Scientist: What surface of ribosome-binding factor A does this 75-residue minibinder cover? Here are the sequences.

Target: MESKRQQKFAGLLQEELAAVFQKEGAAYLPNTLVTITKVRVSPDLAVAKVYLSFLNTSNTTLSVNTVNAHAGEIRYKLGSRIRHQARVVPTLTFFLDDTNEYVEHMDKIFDKISRERKDDELSEDVGSPDHDDEAKAV

Starting binder: SPTFVIDFNRFNKMSDEEKIRHIGEIMYYLRLGNRDKGYSKDDIYLQMKYLLKKFGESQKIANKAFKYFLKLANQ

Predicted structure:
């Protein structure tokens, strides 16, 4: 059960982390939608668990691992944004929200779409959308 | 290549009109940035609809946002 203090701080963190991702996320999550679904903080406000969903990524595990690899940088930028509102900048750990259910649902959607367009089998040869170099971006 | 962000606390405070516009624009730019990966307009819509439903948002908002997305895509 989270206290009012924890809930209020978690709300602040969620808003400010969204701003950090919006400004800085392109360096490691280009052309990706990141959704911050929940933030939970420890009672002493020193540790935050941040729950994320991703869209338009071929590998959500890689995406969350990438965010965690930048956790220190993200925490630093978070601290710069909240230093006048909080005495403590929590350490951050990022988790996938409903990882198995989300991944299975997206797989079912892609499978259903492929079957409905099965008149053309061309989409079945390694149809992963992960192109290494340039994509034709707008 | 931008990163798009939804913070559900801020999103839930938006008016329906703001939600529709915000989601529709996200869908538009996500499709543009991923056009070469074989995602259709319907693929983006279904993914967004599922995400919004998972977090308790109205399917009416998703459908109206899709109409707005189509309007942007036809410009």
């Amino acid at each position: 059960m989270e206290s009012k203090r924890q809930q209020k701080f978690a709300g602040l963190l969620q808003e400010e982390l969204a701003a950090v991702f919006q400004k800085e996320g392109a360096a490691y999550l280009p052309n990706t939608l990141v959704t911050i679904t929940k933030v939970r903080v420890s009672p002493d406000l020193a540790v935050a668990k941040v729950y994320l969903s991703f869209l338009n990524t071929s590998n959500t595990t890689l995406s969350v691992n990438t965010v965690n690899a930048h956790a220190g940088e993200i925490r630093y930028k978070l601290g710069s944004r909240i230093r006048h509102q909080a005495r403590v900048v929590p350490t951050l750990t990022f988790f996938l929200d409903d990882t198995n259910e989300y991944v299975e649902h997206m797989d079912k959607i892609f499978d259903k779409i492929s079957r409905e367009r099965k008149d053309d089998e061309l989409s079945e040869d390694v149809g992963s959308p992960d192109h290494d170099d340039e994509a034709k971006a707008v | 290549s931008p990163t798009f962000v939804i913070d559900f606390n801020r999103f839930n405070k938006m008016s329906d009109e703001e939600k529709i516009r915000h989601i529709g624009e996200i869908m538009y730019y996500l499709r543009l940035g991923n056009r070469d990966k074989g995602y259709s307009k319907d693929d983006i819509y279904l993914q967004m609809k599922y995400l919004l439903k998972k977090f308790g948002e109205s399917q009416k908002i998703a459908n109206k946002a899709f109409k707005y997305f189509l309007k942007l895509a036809n410009q």

Colleague: The binder's strand pairs with the target's strand around Thr32 to Ile36, while its helices cover target Leu33, Leu55 and the helix bearing Tyr102 to Ile109. All structures here, and all verdicts on whether binding rises, falls or holds, are computed rather than measured.

Scientist: With that binder as our working design, what does asparagine 34 to threonine do?

Colleague: It scores about the same, so asparagine stays. In a binder loop, Asn34 hydrogen-bonds to the backbone of target Asn31 and rests against target Asn56. Threonine only grazes them, but the pose shifts and binder Gln47 gains a hydrogen bond, which may compensate.

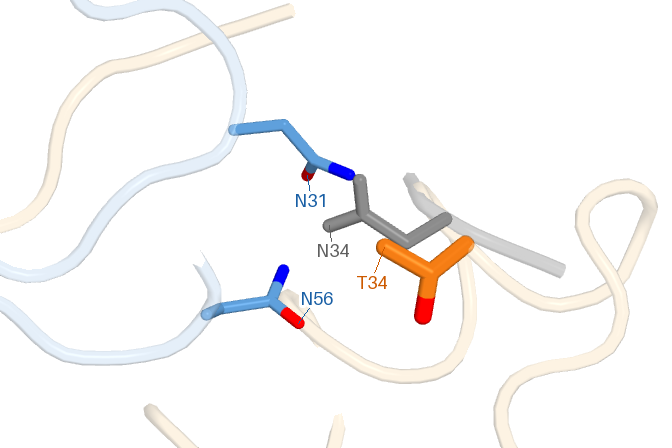
Asparagine 34 (gray) to threonine (orange) beside target Asn31 and Asn56 (blue), with the old binder overlaid on the new pose. Only one of the repeated predictions is pictured each time, with dashes for its possible hydrogen bonds; the text follows the consensus of the predictions, so the two can differ.

Scientist: And phenylalanine 4 to tyrosine?

Colleague: Predicted binding is stronger, and this becomes the working design. Either residue, in the binder's strand, lies against target Leu33 and makes backbone hydrogen bonds with target Thr32 and Val34. The pose shifts, but these contacts don't explain the added hydroxyl's benefit.

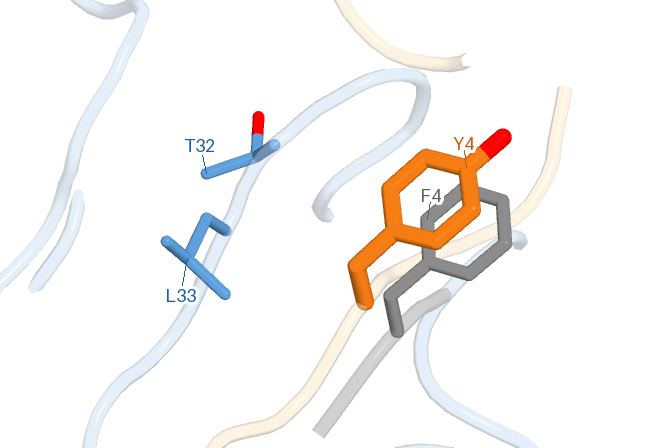
Phenylalanine 4 to tyrosine, with target Thr32 and Leu33.

Scientist: What about tyrosine 4 to serine?

Colleague: That scores far below the working design, and no reliable pose emerges. Serine could offer the same backbone bonds, so the pairing probably also needs a large side chain covering target Leu33.

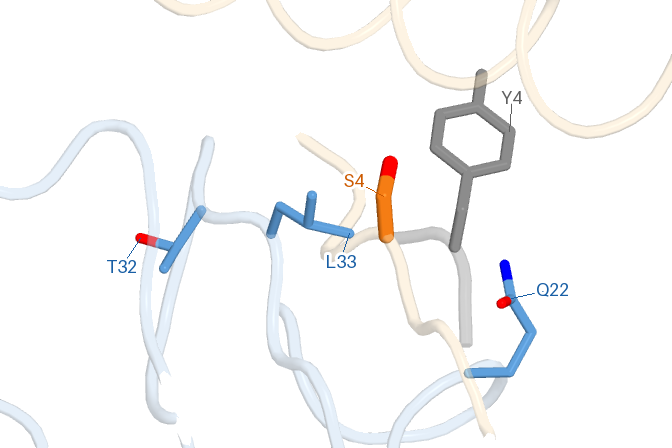
Tyrosine 4 to serine, with target Gln22, Thr32 and Leu33.

Scientist: Aspartate 42 to leucine?

Colleague: The mutant is predicted to bind more weakly. Asp42, in the binder's third helix, has no steady partner. Leucine reaches target Leu122, but binder Leu30 loses target Leu33, perhaps trading a central contact for a peripheral one.

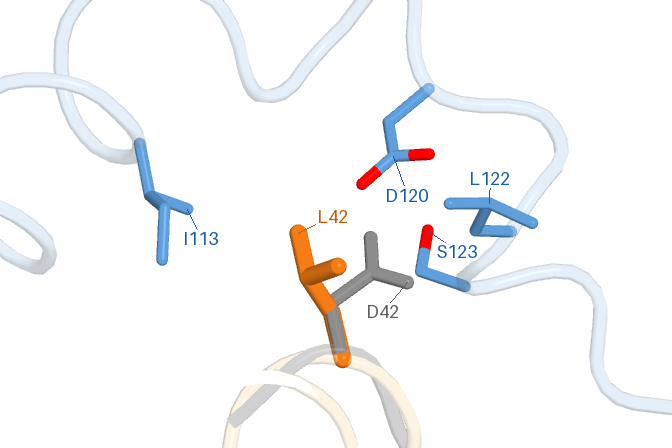
Aspartate 42 to leucine near target Ile113 and Leu122, with the old binder overlaid on the new pose.

Scientist: And its neighbour, lysine 41 to glutamine?

Colleague: Predicted binding is essentially unchanged, and lysine stays. Although the pose moves, neither side chain consistently touches the target, which may be why the charge matters little.

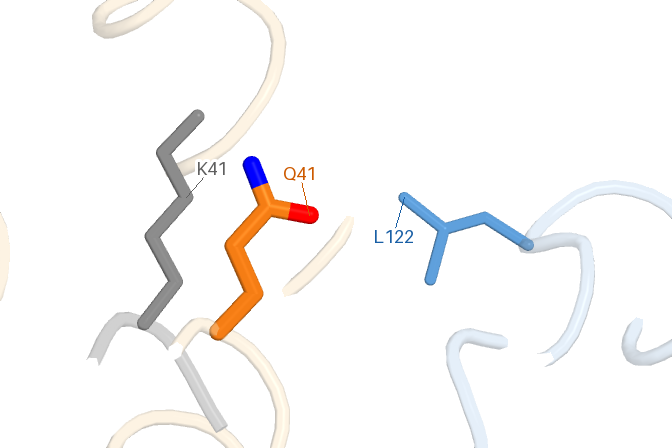
Lysine 41 to glutamine near target Leu122, with the old binder overlaid on the new pose.

Scientist: What about glutamine 47 to methionine with tyrosine 50 to leucine?

Colleague: The pair scores far above the working design, and both are carried forward. In the binder's third helix, Gln47 touches target Leu55 and Met106 and hydrogen-bonds to the Asn56 backbone; methionine lies against target Leu55 and Phe110. Binder Tyr50 meets target His105 and Ile109, while leucine adds Tyr102 and Met106 in a shifted pose. Nonpolar side chains plausibly suit this greasy face, though neither substitution can be credited alone.

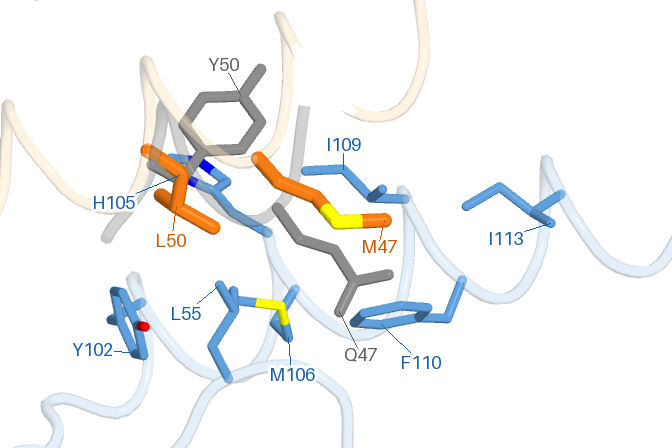
Glutamine 47 to methionine and tyrosine 50 to leucine, with target Leu55, Tyr102, Met106 and Phe110.

Scientist: Then leucine 50 to lysine?

Colleague: Predicted binding is weaker, so leucine stays. Lysine gives up the contacts with target Tyr102, His105, Met106 and Ile109, and binder Lys54 loses its salt bridge to target Asp98. Burying a charge in that patch is probably too costly.

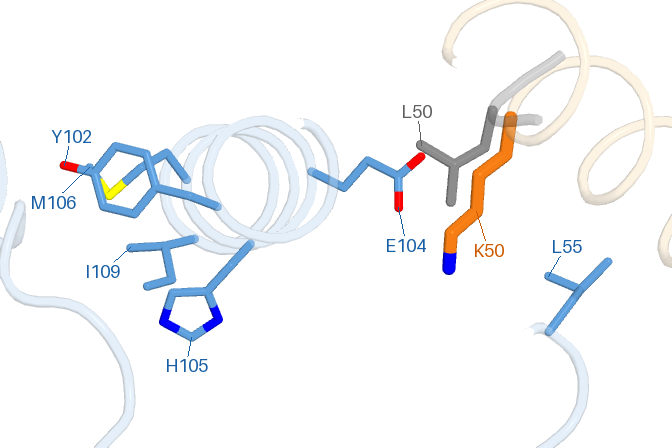
Leucine 50 to lysine, with target Tyr102, His105, Met106 and Ile109.

Scientist: Glycine 33 to histidine, together with methionine 47 to tyrosine?

Colleague: This mutant scores far below the working design. Histidine, like glycine, only brushes target Asn31 from the binder's second helix. Tyrosine leaves target Phe110 for Phe54 and Asn100, keeps Leu55 and hydrogen-bonds to Ser53. The pose shifts and binder Ile6 loses its backbone pairing with target Val34, a possible cause that can't be assigned to either substitution.

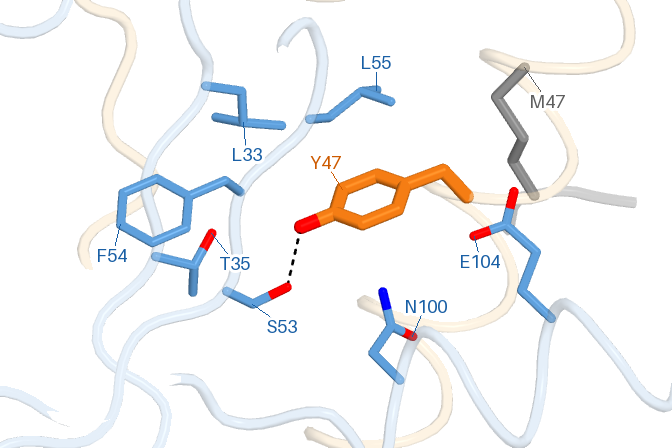
Methionine 47 to tyrosine, with target Ser53, Phe54, Leu55 and Asn100.

Scientist: How does asparagine 9 to glutamate fare?

Colleague: It scores about level and isn't kept. From the binder's first helix, glutamate rests against target Gln14, which asparagine hardly reaches, but the closer contact brings no evident benefit.

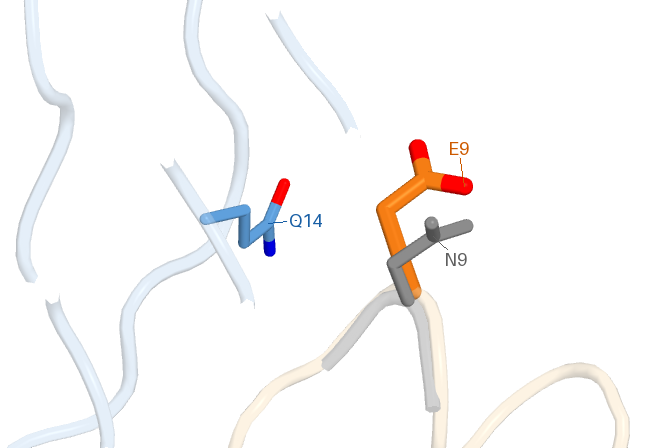
Asparagine 9 to glutamate, with target Gln14.

Scientist: Leucine 51 to phenylalanine?

Colleague: It is predicted to bind more weakly. Binder Leu51 sits against target Leu33, and the ring touches target Leu55 as well. The pose shifts, so the extra bulk may disturb the fit despite adding contact.

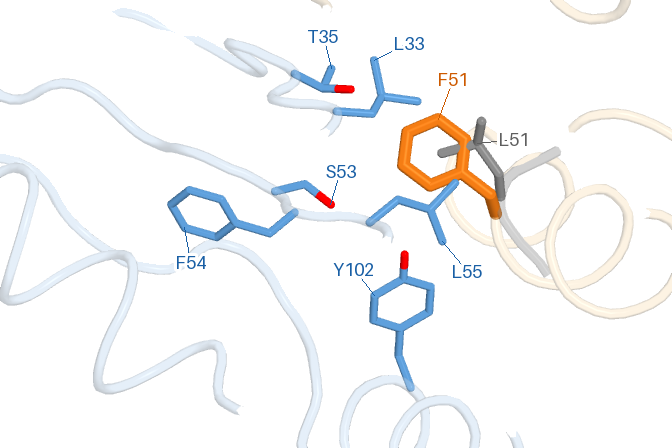
Leucine 51 to phenylalanine, with target Leu33 and Leu55.

Scientist: And leucine 51 to phenylalanine combined with glycine 33 to leucine?

Colleague: Predicted binding is far weaker than the working design's. The ring again meets target Leu33 and Leu55. The new leucine presses on target Asn31, which binder Asn34 now loses, and binder Tyr39 loses its hydrogen bond to target Asn56. Since phenylalanine alone costs less, replacing glycine appears to add harm, perhaps by crowding the adjoining loop.

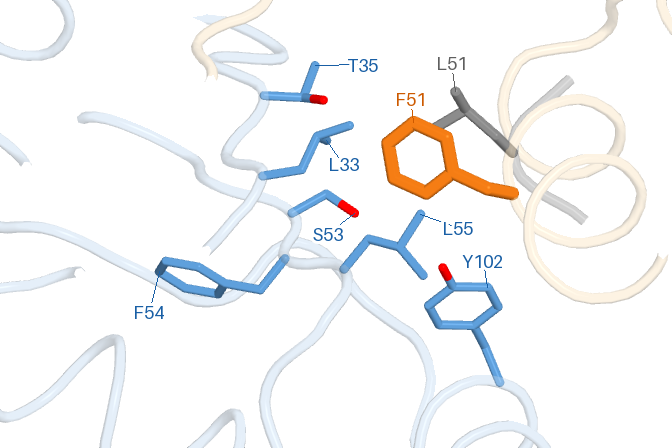
Leucine 51 to phenylalanine in the double mutant, with target Leu33 and Leu55.

Scientist: What of aspartate 36 to glutamine with methionine 47 to tryptophan?

Colleague: Together they score far below the working design. The binder's loop loses Asp36's faint contact with target Arg117. Tryptophan keeps target Leu55 and Phe110 and adds Asn56, but binder Leu51 comes off target Leu33, and binder Tyr39 off target Ile113. The large ring may wedge the surfaces apart, though its effect isn't isolated.

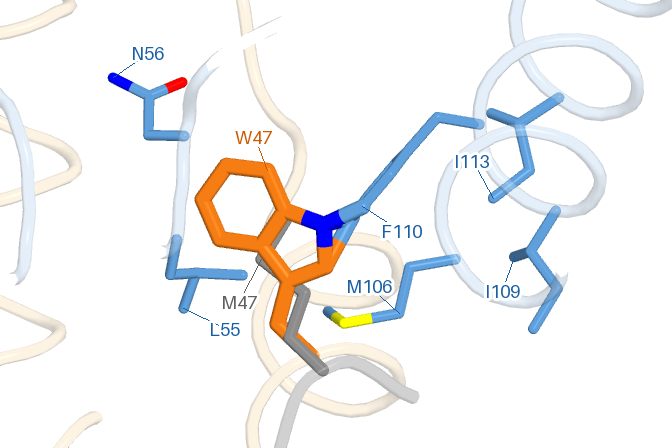
Methionine 47 to tryptophan, with target Leu55, Asn56 and Phe110.

Scientist: Isoleucine 6 to tyrosine?

Colleague: Predicted binding is far weaker, with no dependable placement of the binder. Its Ile6 lies against target Leu33 and Thr35 and makes backbone bonds with target Val34 and Ile36. Branched isoleucine suits a strand, and a long aromatic side chain may not fit here.

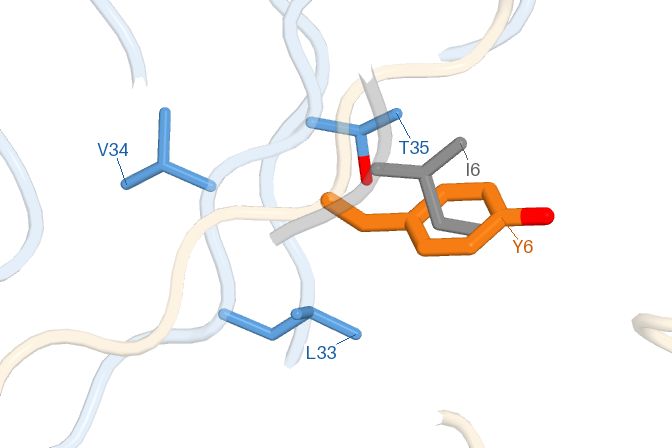
Isoleucine 6 to tyrosine, with target Leu33, Val34 and Thr35.

Scientist: Aspartate 7 to arginine, plus lysine 54 to valine?

Colleague: This scores far below the working design, and its pose is uncertain. Binder Asp7 normally hydrogen-bonds to target Gln14, while binder Lys54 bonds to the target's Asp97 backbone, forms a salt bridge with Asp98 and touches Tyr102. Valine cannot make those polar links, and arginine reverses a charge; either or both could be responsible.

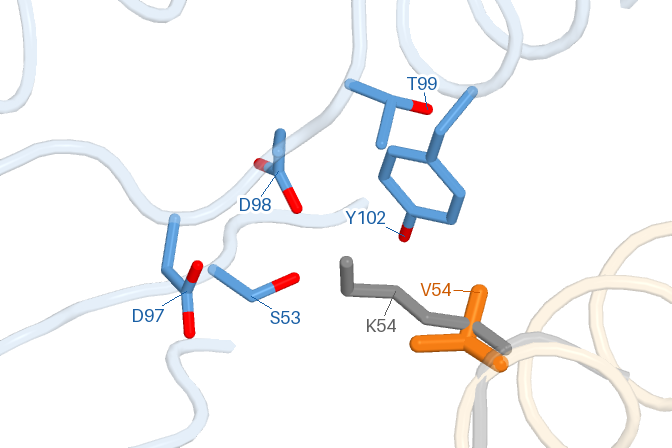
Lysine 54 to valine near target Asp97, Asp98 and Tyr102, with the mutant overlaid on the earlier pose.

Scientist: Proline 2 to asparagine?

Colleague: The mutant is predicted to bind more tightly and becomes the working design. Both residues start the binder's strand with a backbone bond to target Asn31. Binder Thr3 gains packing against target Leu29, and binder Leu46 against target Lys112, though binder Met47 loses target Leu55. Removing proline's constraint may let the strand settle.

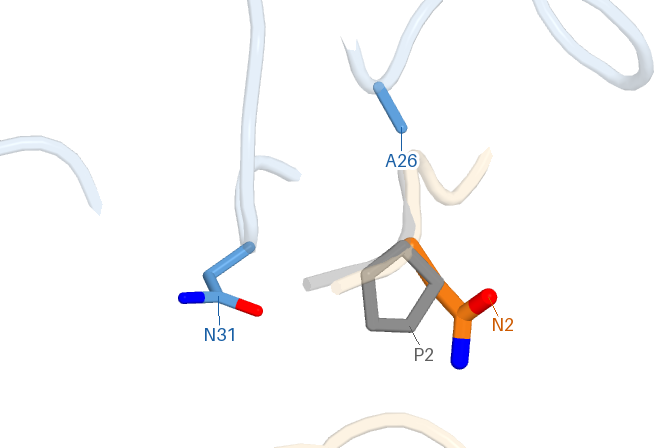
Proline 2 to asparagine, with target Ala26 and Asn31.

Scientist: Threonine 3 to valine?

Colleague: Predicted binding holds steady, and threonine stays. It hydrogen-bonds to the backbone of target Gly25, Ala26 and Leu29. Similarly shaped valine lacks the hydroxyl but nestles against Gly25 and Ala26, which apparently suffices.

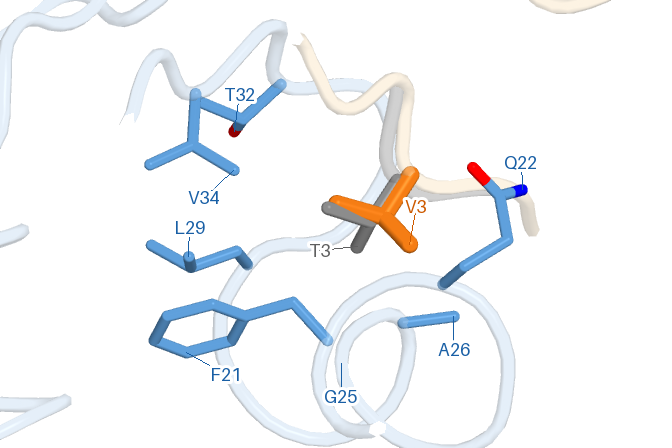
Threonine 3 to valine, with target Gly25, Ala26 and Leu29.

Scientist: Leucine 30 to phenylalanine with asparagine 63 to aspartate?

Colleague: They score on a par with the working design and aren't adopted. In the binder's second helix, phenylalanine keeps leucine's contact with target Leu33 but drops Asn56. In its fourth, aspartate loses target Ala137. The effects may be small or may cancel.

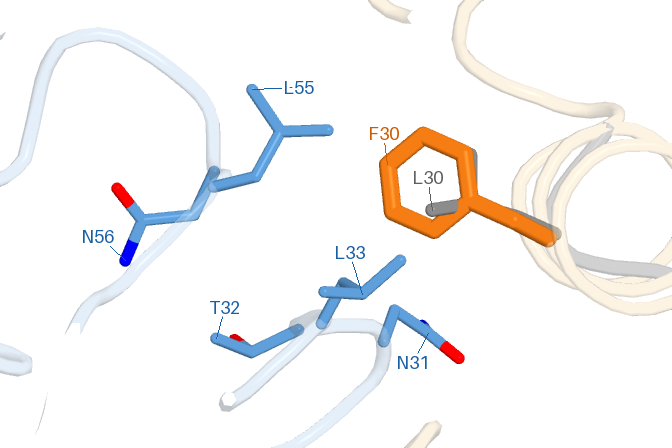
Leucine 30 to phenylalanine, with target Leu33 and Asn56.

Scientist: Serine 1 to valine?

Colleague: There is no appreciable change in predicted binding, so serine stays. Either residue at the binder's tip leans on target Pro30, suggesting that polarity matters little there.

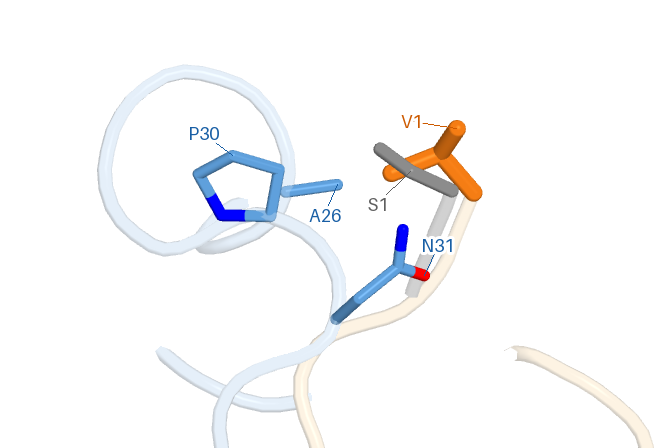
Serine 1 to valine, with target Pro30 and Asn31.

Scientist: Which design ranks highest overall?

Colleague: The one carrying Asn2, Tyr4, Met47 and Leu50. It scores far above the start, with a confidently predicted interface.

Its sequence: SNTYVIDFNRFNKMSDEEKIRHIGEIMYYLRLGNRDKGYSKDDIYLMMKLLLKKFGESQKIANKAFKYFLKLANQ

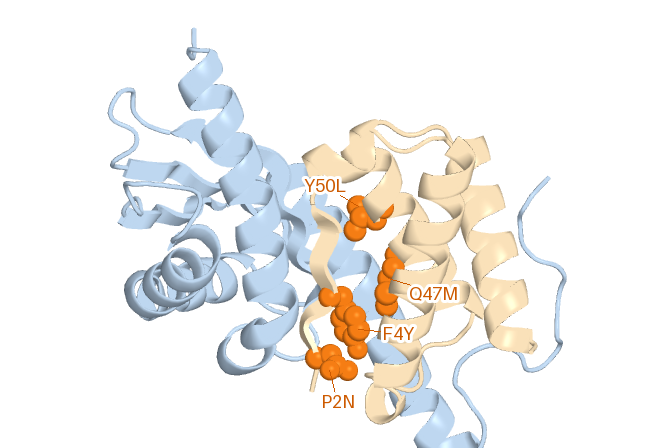
The whole final complex, with the target pale blue, the binder pale orange and the substituted side chains as orange spheres.

Scientist: So what does this target want from a binder?

Colleague: The predictions favor a strand paired along target Asn31 to Ile36, with asparagine over proline at binder position 2, an aromatic residue, preferably tyrosine, at 4, and isoleucine at 6. They favor moderately sized nonpolar side chains at binder positions 47, 50 and 51, covering the target's Tyr102 to Phe110 helix face and Leu33. Binder Asp7 and Lys54 seem worth keeping for target Gln14 and Asp98, though the evidence concerns them jointly.

On the binder, the predictions disfavor serine at 4, tyrosine at 6, leucine at 42, lysine at 50 and phenylalanine at 51. Double mutants also caution against large rings at 47 and replacing Gly33. Fit appears to count for more than extra contacts.